A helical minibinder for a Nocardioidaceae phosphatase

The surface that this binder covers on a phosphatase from Nocardioidaceae is a patchwork of helices, strands and loops. It offers nonpolar side chains, exposed backbone and some acidic groups, and the 93-residue binder lies against it with its third helix.

Target sequence: MRIDLHTHSIQSDGSDTPAELVGRAAQAGLDVVALTDHDTIAGWTEAAEAGERLGIRVVLGIEFSTTNEDRGQHLLGYNLDSAHPAIEEILERGATSREDRVEALFTRLEDLGLSVDREYVVSLAGGIPSRKHVAAGLVKEGHVRTDDEAFARFLNEGGPAYVQRYRPTIDDAIAAIREAGGVSVIAHPRDGKRGPGVTEARFAELSARGLDGIEVDHQQHSADVRDELRSIAANLGLAVTGSSDYHGTRKTDHDLGCNVTEVQIAEALLGENFDGR

Starting binder sequence: GSKYDKELEKFLKKQQKLLYKIFRGPERYNDNIERQGEELMAEYLEIAAKLTKDELKDFNDKVYLTIIQLFFKAKRERHEDKIRKKLGLPPLN

Every structure and outcome here is a model's prediction, and none was measured at the bench. Each design was built from and compared with the reference, meaning the best design so far, initially the starting binder. All substitutions are in the binder.

The first design was Y64F+L65Y+Q69G. Y64 had rested on target A234 and hydrogen-bonded to the backbone of L238 and V240, while L65 and Q69 lay against target Q264 and A268, respectively. Computed binding went down, and the model could not place the binder reliably. Phenylalanine lacks tyrosine's hydroxyl and glycine tends to loosen helices, but no single substitution could be blamed.

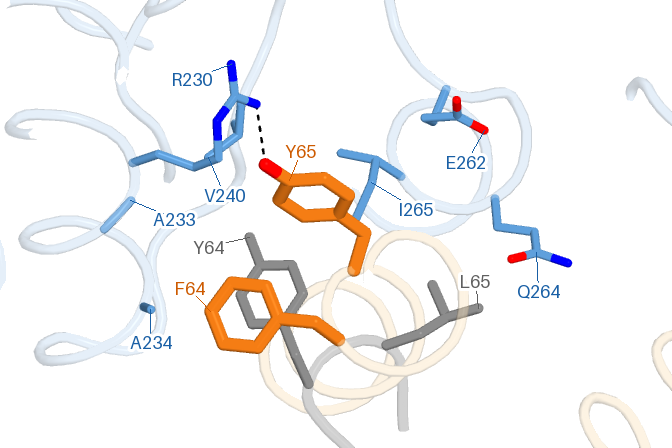
Y64F+L65Y near target A234, V240 and Q264, with old side chains in gray, new ones in orange and target residues in blue. Each close-up shows one of several predicted models, with close polar atoms joined by dashes; the text counts only contacts that most of the models share.

F72A+K75R+R76K lay farther along the helix. F72 had packed against target V183, D212, A239, A268 and L269, and K75 had formed a salt bridge with D212. R76 had touched target G271 and hydrogen-bonded to the A268 backbone. The calculation disfavored the combination and gave no dependable pose. Removing the large ring may have mattered, although even swaps between lysine and arginine alter reach and bonding geometry.

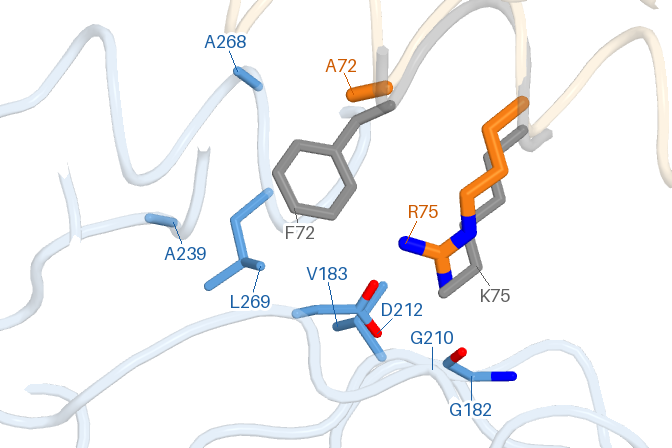
F72A+K75R, overlaid on the reference pose, near target D212, A239 and L269.

K75A changed only the lysine paired with target D212. By the model, this design was less likely to bind. Its placement was uncertain, but alanine cannot form a salt bridge, which suggests that the charge pair was useful.

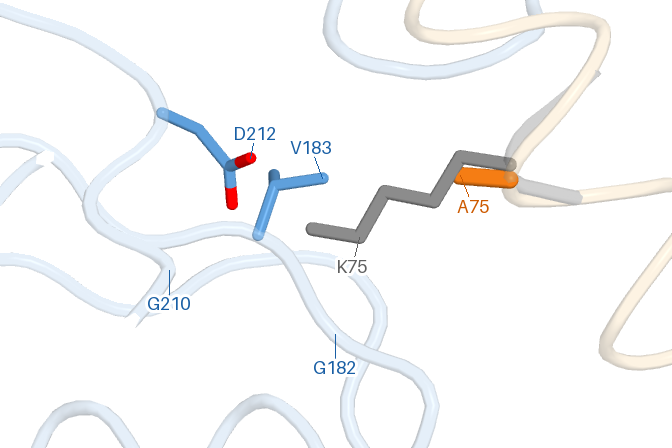
K75A, overlaid on the reference pose, near target G182 and D212.

F72K put lysine in place of the ring lying on target V183, A239 and L269. It was predicted to destabilize the complex, and no clear arrangement emerged. A charged group probably suited this mostly nonpolar patch poorly.

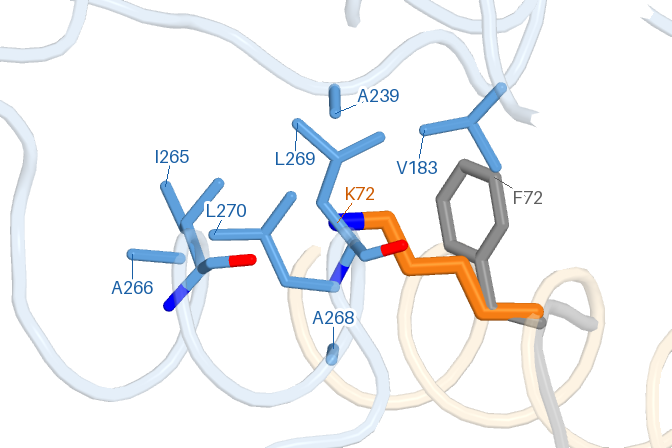
F72K, overlaid on the reference pose, near target V183, A239 and L269.

Y64L replaced the tyrosine bonded to the target backbone at L238 and V240. Computed binding fell, leaving the new contacts unclear. Leucine is nonpolar but has neither ring nor hydroxyl, so hydrophobic character alone appeared insufficient here.

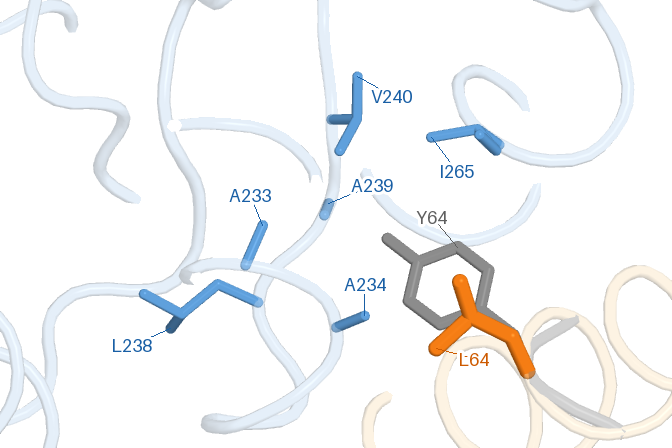
Y64L, overlaid on the reference pose, near target A234, L238 and V240.

F71K exchanged a phenylalanine that only grazed target D212. Computed binding rose sharply, and this design became the reference. K71 hydrogen-bonded to the backbone of target G237. A flexible side chain ending in an amino group likely suited the exposed loop backbone, and the acidic D212 nearby, better than a ring with little to rest on.

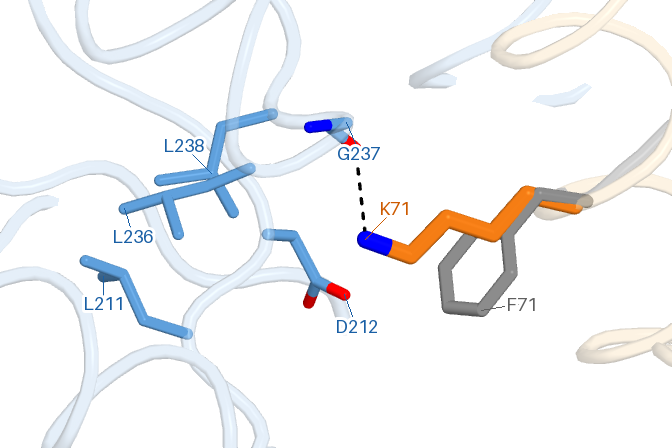
F71K near target D212 and G237.

I68L reshaped a side chain that sat against target G237 and L238. Computed binding was essentially unchanged, so the substitution was not kept. L68 touched target L238, A239 and I265, while binder F72 lost contact with target V183. The packing gained and lost may have balanced out.

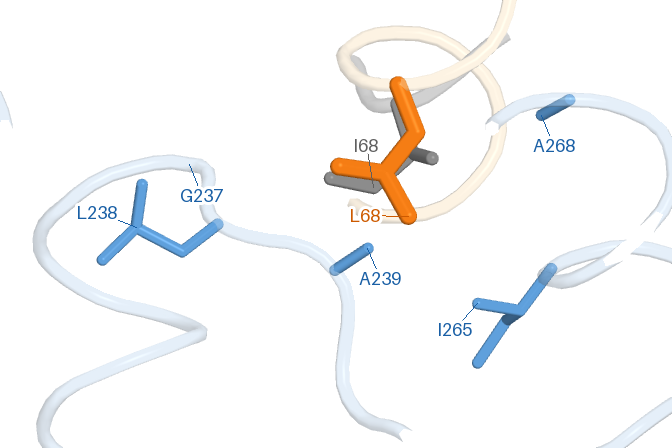
I68L near target L238, A239 and I265.

Y64Q+F72H+H79N altered the tyrosine bonded to target L238 and V240, the phenylalanine on the nonpolar patch, and a histidine resting on target G181. The model found binding far less likely and could not settle on a pose. Smaller, more polar residues at 64 and 72 plausibly gave up too much packing, though their effects were not separated.

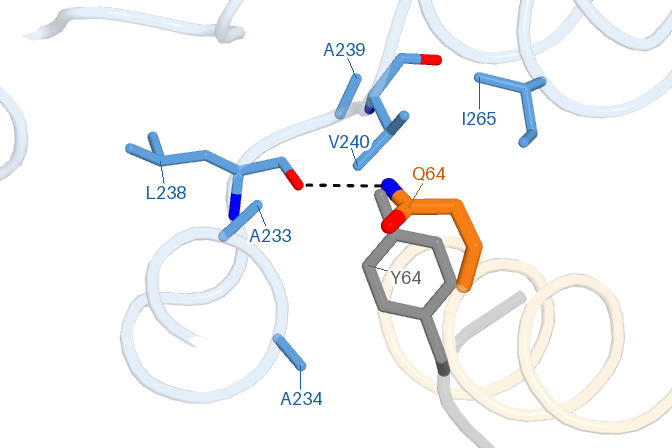
Y64Q near target A234, L238 and V240.

Next came K71M+K75F+H79R. In the reference, K71 bonded to the target backbone at G237, K75 engaged both target D212 and the G182 backbone, and H79 touched target G181. The set was strongly disfavored by the calculation, with no trustworthy contacts to inspect. Neither methionine nor phenylalanine can reproduce lysine's polar bonds, which offers a likely explanation.

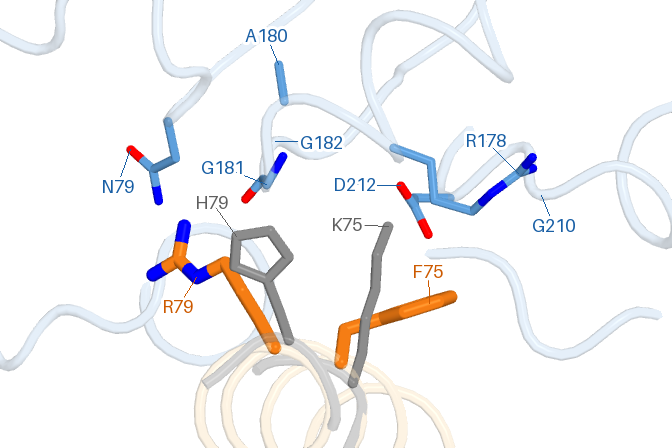
K75F+H79R, overlaid on the reference pose, near target G181, G182 and D212.

F72Y added a hydroxyl to the ring that touched target V183, D212, A239, A268 and L269. Computed binding declined. Y72 hydrogen-bonded to the D212 backbone and binder Q69 gained contact with A268, but the ring no longer packed against V183 or A239. The new bond apparently did not repay the lost nonpolar fit.

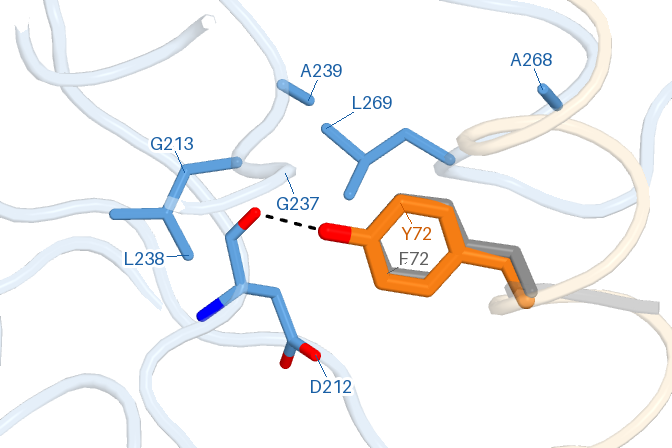
F72Y near target D212, A239 and L269.

In L65H+Q69V+K75Y, the old leucine had leaned on target Q264, the glutamine had brushed Q264 and A268, and the lysine had bonded to G182 and D212. The design was predicted to destabilize the complex greatly, and its pose was unresolved. Loss of the salt bridge would fit the K75A result, though the other substitutions may have contributed.

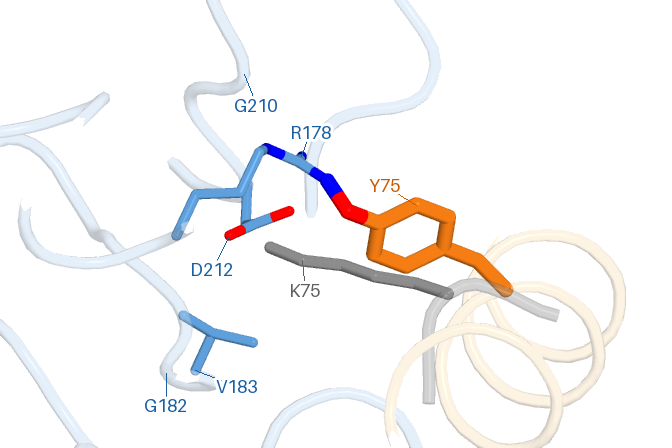
K75Y near target G182 and D212.

G25H+I68L+L70T combined the change at I68, which lay on target G237 and L238, with changes at loop residue G25 and helix residue L70, neither in steady contact with the target. The calculation favored this design, and it became the reference, with F71K retained. L68 again met target L238, A239 and I265, F72 again left target V183, and binder K82 gained a salt bridge with target E179. H25 and T70 made no lasting target contact. Since I68L alone had been neutral, the gain belonged to the combination, and the contacts did not reveal how the other two substitutions acted.

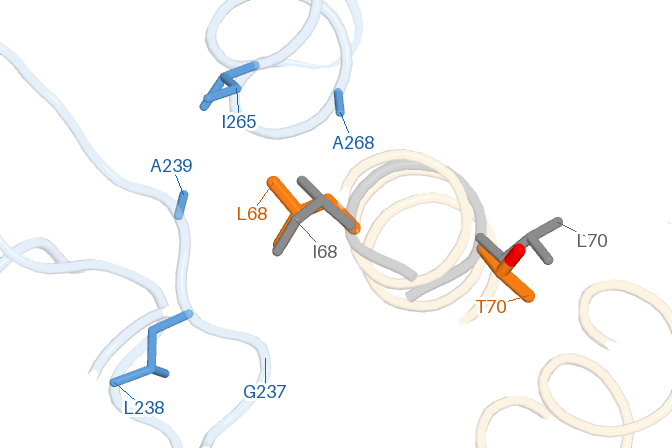
I68L+L70T with target L238, A239 and I265.

L68A+F72Y+K82R changed the leucine on target L238, A239 and I265, the neighboring ring on A239 and L269, and the lysine paired with E179. Computed binding dropped steeply, and the binder had no reliable position. Shortening L68 may have left a gap, compounding a tyrosine substitution already disfavored alone.

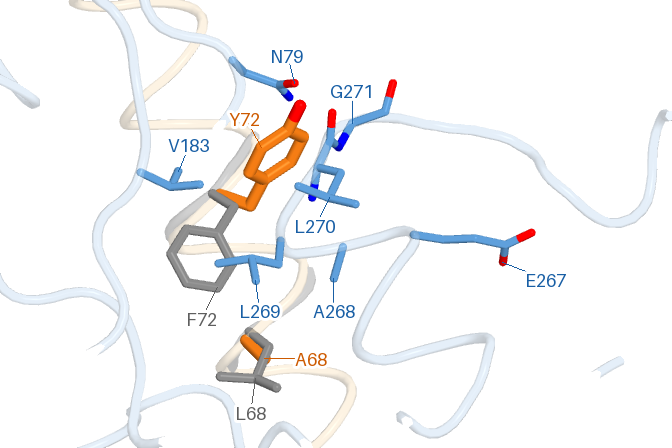
L68A+F72Y, overlaid on the reference pose, with target V183, A268 and L269.

R76Y+H79Y+K82R involved the arginine contacting target A268 and G271, the histidine on G181, and the partner of E179. By the model, the result was much less likely to bind. With the pose in doubt, the cause remained open, although two tyrosines might fit poorly against these target loops.

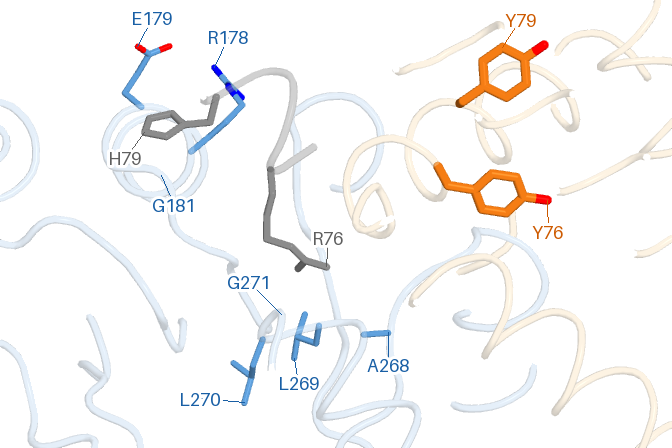
R76Y+H79Y, overlaid on the reference pose, near target G181, A268 and G271.

Y64W+K71L+K75T replaced residues that hydrogen-bonded to the target backbone: Y64 at L238 and V240, K71 at G237, and K75 at G182. The calculation heavily disfavored it and yielded no convincing arrangement. The replacements probably could not recreate those bonds, and threonine had no charge to offer target D212.

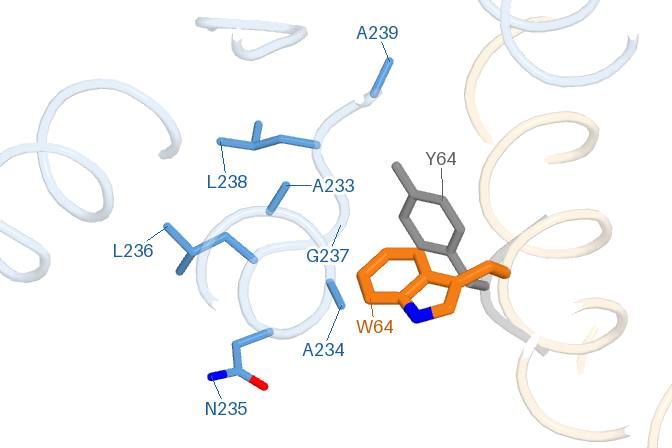
Y64W, overlaid on the reference pose, near target A234 and L238.

L65I+L68T+F72H changed the leucine against target Q264 and the two residues sharing target A239. A large destabilization was predicted, without a well-defined pose. Threonine and histidine brought polarity to a largely nonpolar surface, and the branching of isoleucine and threonine near the backbone may also have weakened the helix.

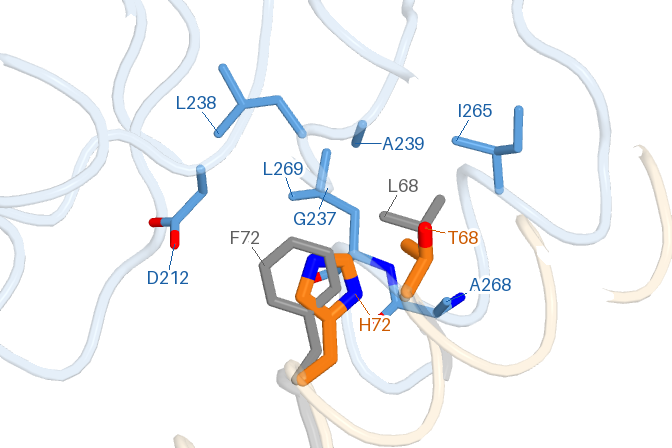
L68T+F72H, overlaid on the reference pose, near target A239, I265 and L269.

Y64F+L65S+H79S altered the tyrosine bonded to target L238 and V240, along with the residues touching Q264 and G181. Computed binding went far down. F64 kept its contact with target A234 but lost the backbone bonds and its packing against L238. S79 had no steady partner, and the salt bridge from K82 to target E179 disappeared. A hydrogen bond from S65 to target Q264 and contact between Q69 and target A268 seemingly could not offset these combined losses.

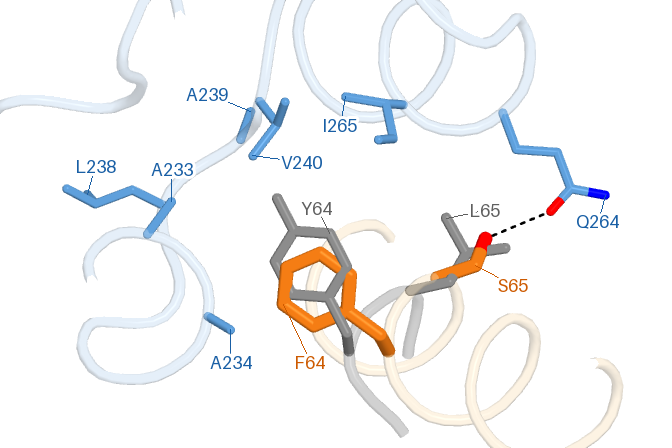
Y64F+L65S near target A234, V240 and Q264.

The best design overall carried G25H+I68L+L70T+F71K. By the model, it was far more likely to bind than the starting binder, and its interface was predicted with confidence.

Final binder sequence: GSKYDKELEKFLKKQQKLLYKIFRHPERYNDNIERQGEELMAEYLEIAAKLTKDELKDFNDKVYLTILQTKFKAKRERHEDKIRKKLGLPPLN

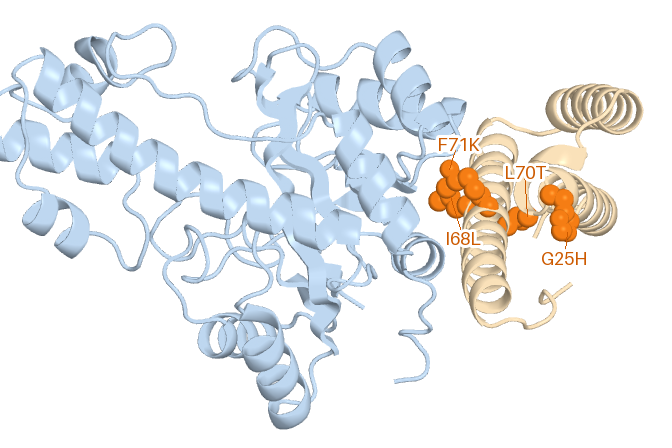
The whole final complex, with the target in pale blue, the binder in pale orange and side chains that differ from the start as orange spheres.

For this target, the predictions favored a helix with a nonpolar center and well-placed polar bonds around it. The center called for phenylalanine at binder position 72, against target A239, A268 and L269, with leucine or isoleucine at 68. Around it, the model preferred tyrosine at 64 for the target backbone at L238 and V240, lysine at 71 for the G237 backbone, and lysine at 75 for D212. Binder L65, R76, H79 and K82 completed the interface, though none was tested alone.

The calculations argued against removing the charge at 75, replacing the tyrosine at 64, leaving phenylalanine at 71, or making position 72 smaller or more polar. The same exchange of phenylalanine for lysine was strongly favored at 71 and disfavored at 72, so each side chain is best chosen for the piece of target it faces.